The surface covered by this nanobody is a stretch of beta strands, with a little adjoining loop, on an outer membrane protein from Gammaproteobacteria. It mixes aromatic and aliphatic side chains with charged ones and offers exposed backbone for hydrogen bonding. All structures and binding outcomes described here come from computation, and none has been measured.

The target, possibly one domain of the full protein: MRQLATYAALLAFLAPLAQADNLKAEVGAYRWSYDISGSVRYKSGNSADDIDVNDDLGYNDDNLNSYYVTFEHPLPVLPNIRISRTNIDSSANGRLGKTVNYGNNTFVVNDNVSSEVKLDQTDVTMYYQLFDTVLNVDLGLNAKYIDSRSRITGAISGTETADISGWVPMLYAGFGADLPFTGLSISADGSFAGYQDSTFYDYTLKASYITPWYLGVDVGYRAIRLNLDDFDNSYADIEFDGPFAGAHLKF

The starting nanobody: QVQLQESGGGLVQAGGSLTLSCAVSGLIFSLNVVGWFRQAPGKEREFVAAIILKTGRTYYTDSVKGRFTISRDNAKNTVFLQMNSLKPEDTAVYYCAAARPFGLRPLRRPEDYDYWGQGTQVTVSS

Predicted structure:
Amino acid sequence: MRQLATYAALLAFLAPLAQADNLKAEVGAYRWSYDISGSVRYKSGNSADDIDVNDDLGYNDDNLNSYYVTFEHPLPVLPNIRISRTNIDSSANGRLGKTVNYGNNTFVVNDNVSSEVKLDQTDVTMYYQLFDTVLNVDLGLNAKYIDSRSRITGAISGTETADISGWVPMLYAGFGADLPFTGLSISADGSFAGYQDSTFYDYTLKASYITPWYLGVDVGYRAIRLNLDDFDNSYADIEFDGPFAGAHLKF
Amino acid sequence: QVQLQESGGGLVQAGGSLTLSCAVSGLIFSLNVVGWFRQAPGKEREFVAAIILKTGRTYYTDSVKGRFTISRDNAKNTVFLQMNSLKPEDTAVYYCAAARPFGLRPLRRPEDYDYWGQGTQVTVSS
Repeated sequence: MRQLATYAALLAFLAPLAQADNLKAEVGAYRWSYDISGSVRYKSGNSADDIDVNDDLGYNDDNLNSYYVTFEHPLPVLPNIRISRTNIDSSANGRLGKTVNYGNNTFVVNDNVSSEVKLDQTDVTMYYQLFDTVLNVDLGLNAKYIDSRSRITGAISGTETADISGWVPMLYAGFGADLPFTGLSISADGSFAGYQDSTFYDYTLKASYITPWYLGVDVGYRAIRLNLDDFDNSYADIEFDGPFAGAHLKF
Repeated sequence: QVQLQESGGGLVQAGGSLTLSCAVSGLIFSLNVVGWFRQAPGKEREFVAAIILKTGRTYYTDSVKGRFTISRDNAKNTVFLQMNSLKPEDTAVYYCAAARPFGLRPLRRPEDYDYWGQGTQVTVSS
């Protein structure tokens, strides 16, 4: 009896997979033109030691390509899955406007500094479509894997490096509307995580035009904001935000 | 449940080479990173190198970059630190450490590692 029930359960689970032409997939890519703004502080409780990423370090804007794949299926009990990759890799040169303590070093005023920020992100999003009509509502979870390096080198003040890695569980929500008779759709989706006084937002606003040939084109706006408040002696309020344009194939 | 055991330390002449091993017992898939730290007499424990187990990416402190190589044996639960062109300044007790993947963790701070080995002495003579 248990062996027959086990086989019936396995067959019920495998039946949707055997209908692979009912499984929809989307593969997309876009170029994101983002601005970098905000401030950082490390191993100091004094806000006068804040380093401005624009005025002190010389960041302004940069570009990257982001890629994703989405698997959707018709069964409401199984979640849809999206996997995406976003690799921020920016560097800058600047001149400090004040003497600051950062990490184990003191960086002196007017020192010429060079810096880099790498923020490699892999997102695994699992979500359910609660409403799939003219209006779409998605809810789920996102696990964001982060592999990050931040480095500041002063010509006379030395070098400080911070490397951070790990998974961040986040809440996910998505909203969308199809505009009838136009082939256009609009959507908003995002992920949020909070831990004590620190927060992490990653959201996207998008408009899409979908052709009958499996091809869609996309334009939109993405923002990633990291607010650290005494997270392991780190204080940060950094934002990456800007427009993107891209395309996708939907099967 | 995770335990780390270093081996391979010893006495070596300046300019020589030495390979340290960190054997990981327990659930290695529950770990994100394995790092090497060192502590010279009278000094605080300092970061040497780290490897992200899932991706194989490596990180080094500046003073060892180009001389030391951290690697992993995919078939065994062992992480290696190959130390070449050793200098007397490299003399220290070397510790293997590991951290779990949950939450963001600085890789260069000893306080952010969950598991530690006993340490192995490396002495570089002139």

Residues are numbered sequentially along each chain, without an antibody numbering scheme. In the starting model, the nanobody's CDR3 runs alongside the target strand from Asp163 to Trp167, making backbone hydrogen bonds through Pro101, Gly103, Arg105 and Leu107. Asn32 in CDR1 hydrogen bonds to the target's Tyr145 and Ser165, while CDR2 meets the area around its Asp147. Each design below makes one replacement in the nanobody and is compared with the parent sequence, meaning the best one found up to that point.

The first design, p.Arg57Lys in CDR2, scores about level with the parent sequence. Arginine forms salt bridges with the target's Asp120 and Asp147, but also sits near the like charge of its Arg85. Lysine keeps the salt bridges and loses that close approach, with no evident benefit. Either positive side chain seems to suit this acidic spot, and Arg57 stays.

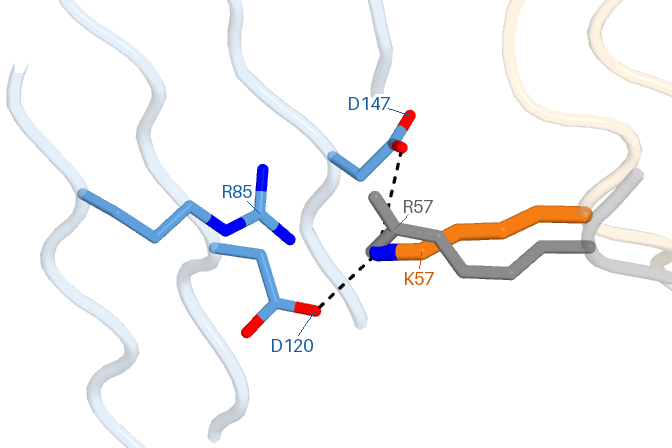
The p.Arg57Lys site with target residues Arg85, Asp120 and Asp147; in the close-ups, the old side chain is gray, the new one orange and the target's residues blue. In every panel, a dashed line is a polar contact in that particular model; the text counts only contacts that most of the models share.

With p.Arg105Glu in CDR3, the nanobody is predicted to bind more weakly. Arg105 pairs backbone to backbone with the target's Ser165, and the variant cannot be placed reliably on the target. Glutamate has the same backbone atoms, so that bond alone does not explain the loss. A negative charge may be unwelcome on a surface with several aspartates, and the replacement is dropped.

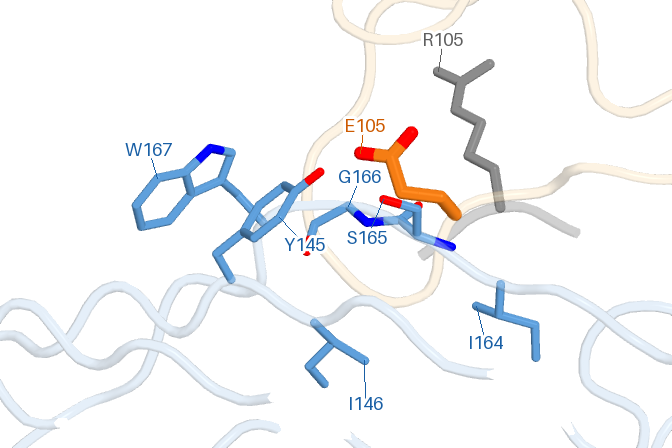
The p.Arg105Glu variant laid onto the parent's pose, near target residues including Ile164, Ser165 and Gly166.

The neighboring replacement p.Leu104Ile gives a poorer predicted binder. Leu104 lies in a largely hydrophobic patch formed by the target's Ile146, Ile164, Gly166, Val168 and Phe231, whereas the isoleucine variant has no dependable binding geometry. The two side chains are the same size, but isoleucine branches next to the backbone, which suggests that shape matters here. Leucine is retained.

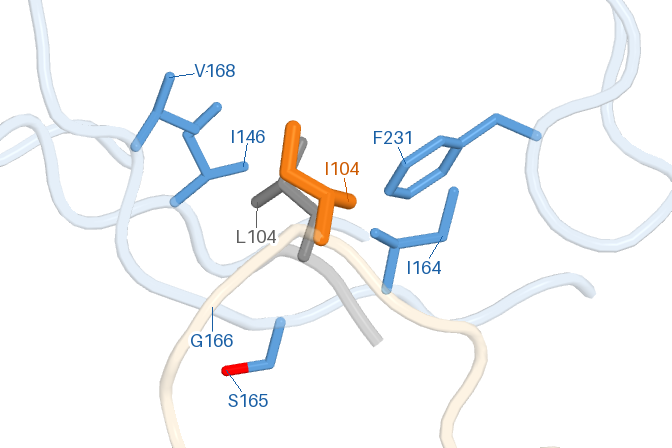
The p.Leu104Ile site with target residues Ile146, Ile164, Val168 and Phe231.

Next comes p.Gly103Met, which the calculation disfavors. Gly103 makes a backbone hydrogen bond with the target's Trp167, and with methionine the position of the nanobody becomes uncertain. Glycine takes little room and allows backbone angles that other residues resist, and either property could help the loop lie against the strand. It remains in place.

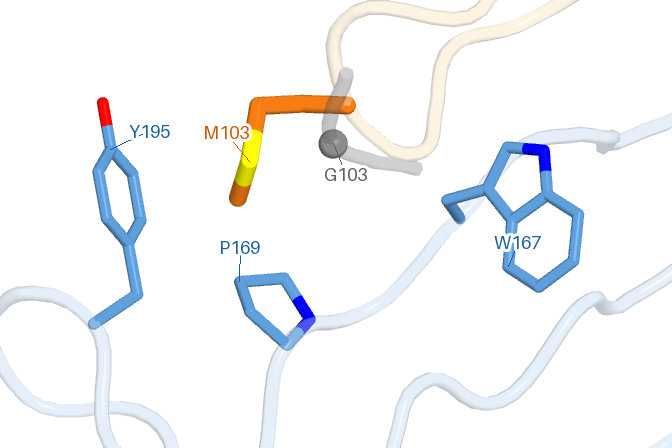
The p.Gly103Met site with target residues Trp167, Pro169 and Tyr195.

Further along CDR3, p.Pro106Leu is a predicted gain. Proline rests against the target's Asp232, while leucine turns to its Ile164, exchanging a charged partner for a hydrophobic one. That better chemical match plausibly outweighs the contacts lost elsewhere, between the nanobody's Phe102 and the target's Pro169 and between the nanobody's Leu104 and the target's Phe231. This design becomes the parent sequence.

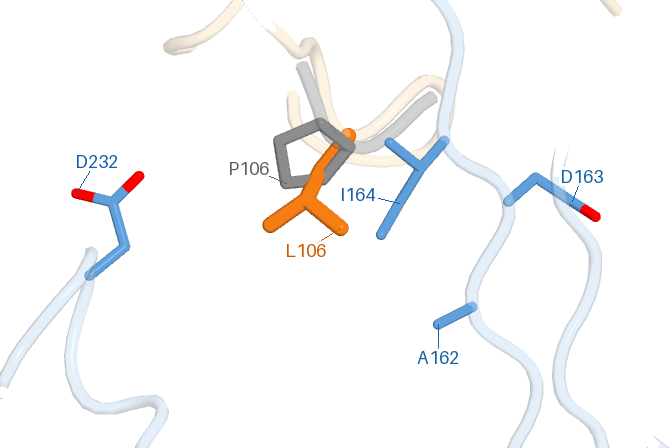
The p.Pro106Leu site with target residues Ala162, Asp163, Ile164 and Asp232.

The design carrying p.Pro101Lys, also in CDR3, scores far below its parent. Pro101 hydrogen bonds through its backbone to the target's Trp167, and no convincing complex emerges with lysine. The proline ring may hold this end of the loop in a shape ready for pairing, which a flexible, charged residue would not enforce. Pro101 is kept.

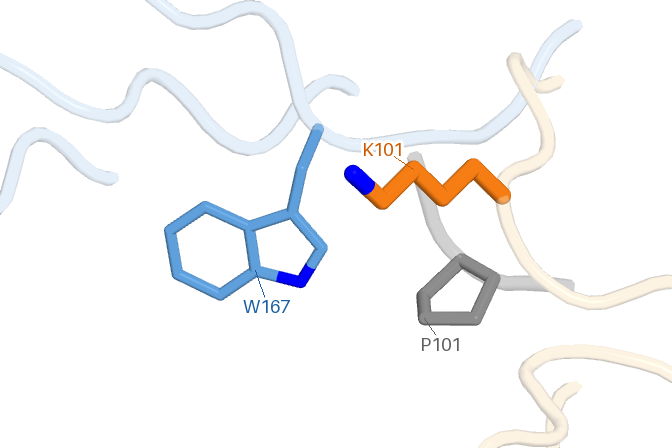
The p.Pro101Lys variant laid onto the parent's pose, beside target residue Trp167.

Returning to position 103, p.Gly103Asn brings a predicted loss. The backbone bond to the target's Trp167 survives, and the nanobody's Phe102 even regains its contact with the target's Pro169, so the contacts do not account for the result. Since both methionine and asparagine fare worse than glycine, a side chain here may crowd or strain the loop. The parent sequence is unchanged.

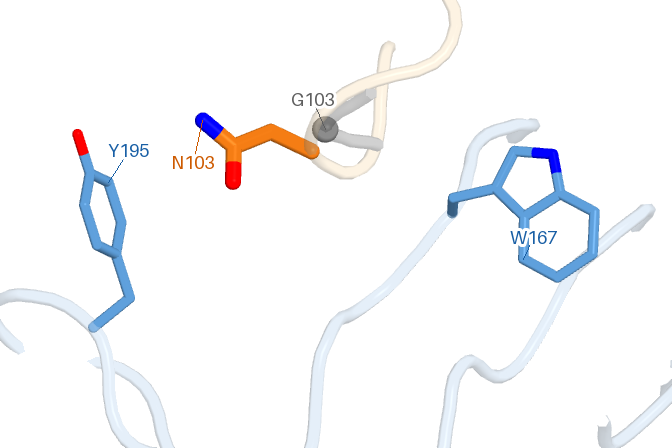
The p.Gly103Asn site with target residues Trp167 and Tyr195.

In CDR2, p.Ile52Leu is favored by the calculation. Isoleucine only grazes the target's Tyr145 and Ser165, but leucine settles against its Asp147 and Ser165. Elsewhere, the nanobody's Asn32 sits closer against the target's Tyr145, and the contact between the nanobody's Phe102 and the target's Pro169 returns. Moving the branch point outward probably lets the side chain fill this space better. Leu52 joins Leu106 in the parent sequence.

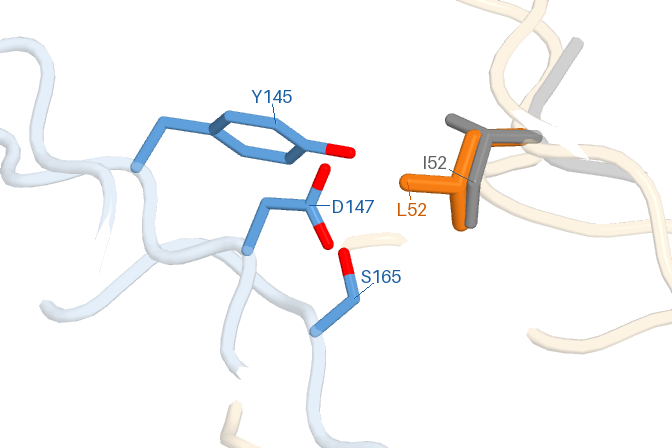
The p.Ile52Leu site with target residues Tyr145, Asp147 and Ser165.

Back in CDR3, p.Leu104Val is predicted to bind much more weakly. In the parent, leucine reaches the target's Ile146, Ile164, Gly166 and Val168, while the shorter valine touches only Ile164. Together with the isoleucine result, this suggests that the patch needs the reach of leucine and is poorly served by side chains that branch beside the backbone. Valine is discarded.

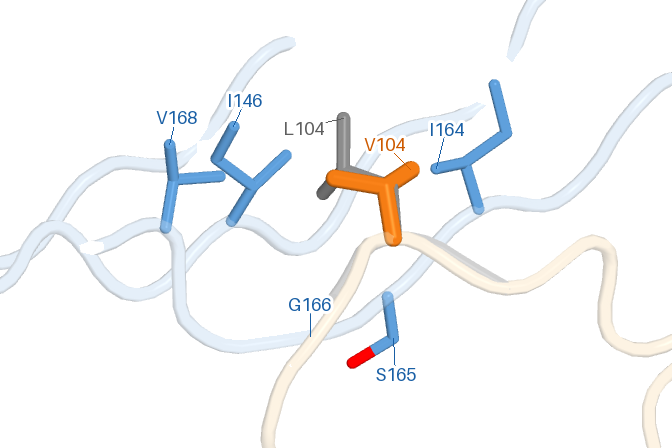
The p.Leu104Val site with target residues Ile146, Ile164, Gly166 and Val168.

The CDR3 replacement p.Phe102Trp yields a better predicted binder. Phenylalanine contacts the target's Pro169, and tryptophan keeps that contact while extending to its Ala143 and Trp167. The larger ring system likely covers nonpolar surface that phenylalanine leaves open. Trp102 is carried forward.

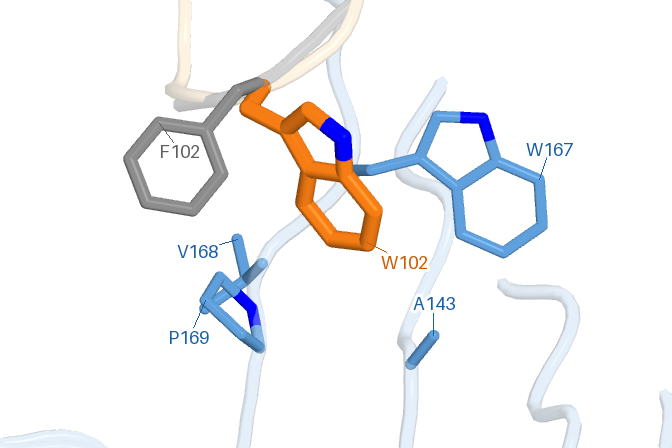
The p.Phe102Trp site with target residues Ala143, Trp167, Val168 and Pro169.

In CDR1, p.Val33Ala leaves predicted binding essentially unchanged. Neither valine nor alanine makes a persistent contact with the target, so trimming the side chain appears to take nothing from the interface. The parent sequence keeps Val33.

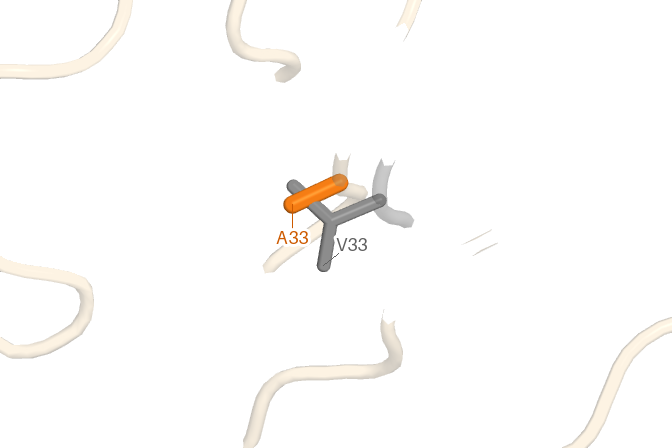
The p.Val33Ala site, with no target residue close enough to be drawn.

At position 105 again, p.Arg105Phe produces a large predicted loss. The backbone bond to the target's Ser165 persists, although the nanobody's Asn32 no longer lies against the target's Tyr145. That small change hardly explains so large an effect. Both an acidic and an aromatic residue do worse here, so arginine may contribute through longer-range attraction or by supporting the loop's shape, and it is retained.

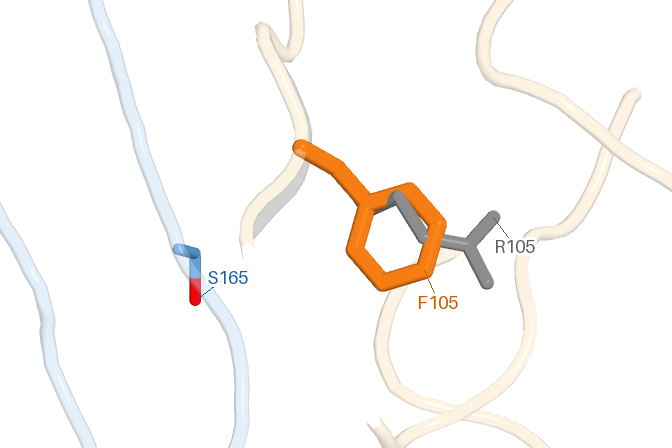
The p.Arg105Phe site with target residue Ser165.

The CDR2 replacement p.Lys54Arg scores about the same as the parent sequence. Lysine just brushes the target's Tyr145 and Trp167, and arginine makes fuller contact with Trp167. That contact seems too little to matter, and the replacement is not adopted.

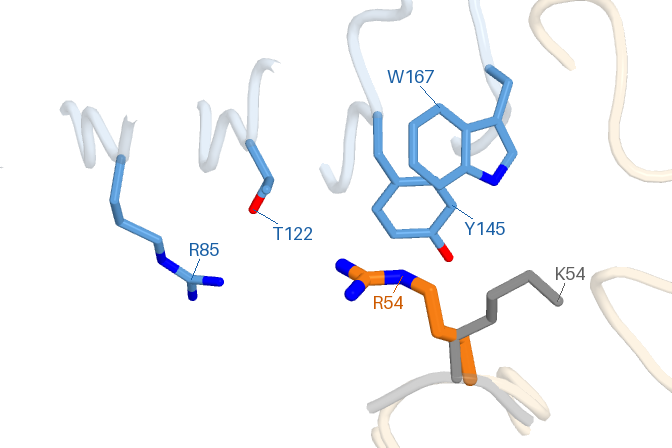
The p.Lys54Arg site with target residues Arg85, Thr122, Tyr145 and Trp167.

At the same position, p.Lys54Phe scores above the parent sequence. Where lysine has only glancing contact, phenylalanine lies against both Tyr145 and Trp167 of the target. Given the neutral result with arginine, these rings appear to prefer an uncharged aromatic partner to a long positive one. Phe54 enters the parent sequence.

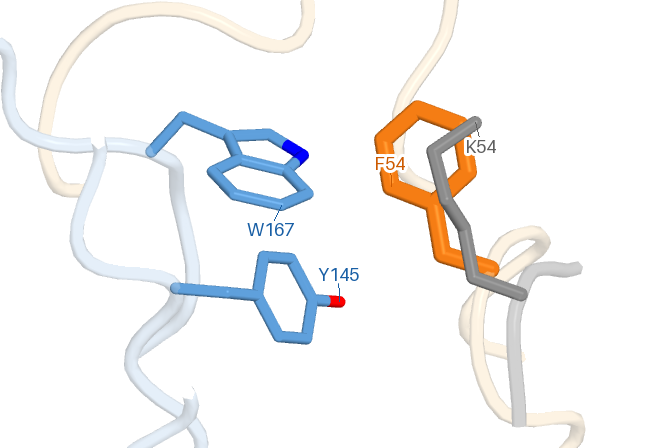
The p.Lys54Phe site with target residues Tyr145 and Trp167.

With p.Leu107Glu in CDR3, the design is a poorer predicted binder. Glutamate keeps leucine's backbone bond to the target's Asp163 and its contacts with Asp163 and Ser165, and adds a hydrogen bond to Ser165. However, it also places a negative charge near the target's Asp147 and Asp163. Elsewhere, the nanobody's Leu52 and Phe54 gain contacts with the target's Tyr145 and Thr122, respectively, but its Asp62 loses a salt bridge to the target's Arg151 and its Leu104 loses a recovered contact with the target's Phe231. Charge repulsion is the likeliest cause of the decline, and Leu107 stays.

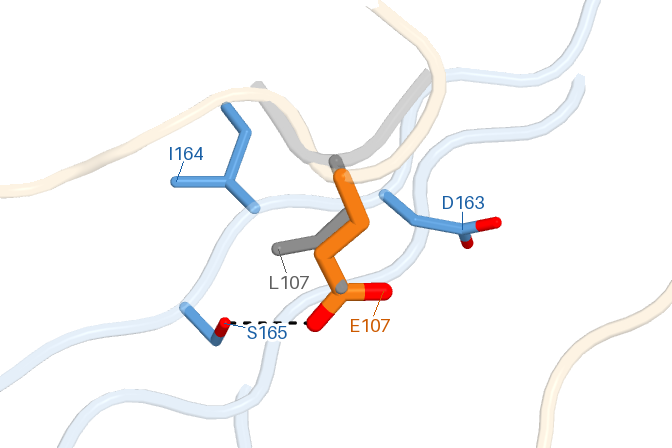
The p.Leu107Glu site with target residues Asp163, Ile164 and Ser165.

The best design overall is p.Ile52Leu/p.Lys54Phe/p.Phe102Trp/p.Pro106Leu. It is predicted to bind far more tightly than the starting nanobody, and its interface is modelled with confidence.

Its sequence: QVQLQESGGGLVQAGGSLTLSCAVSGLIFSLNVVGWFRQAPGKEREFVAAILLFTGRTYYTDSVKGRFTISRDNAKNTVFLQMNSLKPEDTAVYYCAAARPWGLRLLRRPEDYDYWGQGTQVTVSS

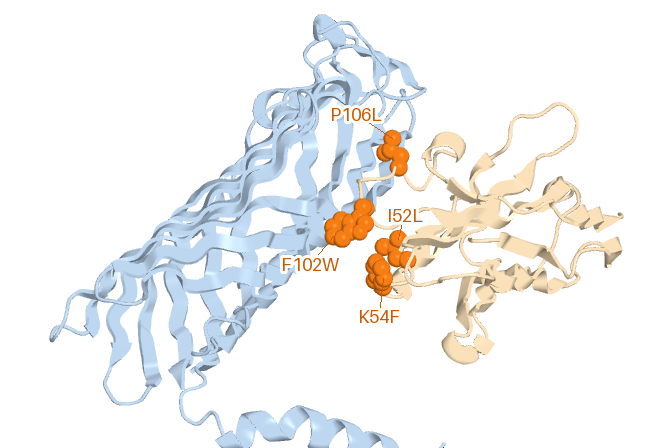
The whole final complex, with the target pale blue, the nanobody pale orange and the side chains that differ from the start shown as orange spheres.

On this target, the predictions favor a CDR3 that pairs its backbone with the target's Asp163, Ser165 and Trp167, keeping Pro101, Gly103 and Arg105 in the nanobody. Around that pairing, they favor well-fitted hydrophobic side chains. Leu104 fills the patch at the target's Ile146, Ile164, Val168 and Phe231, and Leu106 meets its Ile164 and, in the final model, Tyr42. Aromatic residues suit the region around the target's Trp167, with the nanobody's Trp102 on the Ala143 and Pro169 side and its Phe54 on the Tyr145 side. Leucine at nanobody position 52 fits against the target's Asp147 and Ser165, and either arginine or lysine at position 57 serves the target's Asp120 and Asp147. The nanobody's Asn32, Tyr59, Asp62 and Arg108 also make polar contacts in the final model, but their importance is untested.

The calculations argue against isoleucine or valine at nanobody position 104, added side chains at 103, lysine at 101, phenylalanine at 105 and glutamate at 105 or 107. An extra hydrogen bond does not appear to pay for a negative charge beside the target's aspartates. The predicted gains here come from fuller nonpolar contact with the backbone pairing left intact.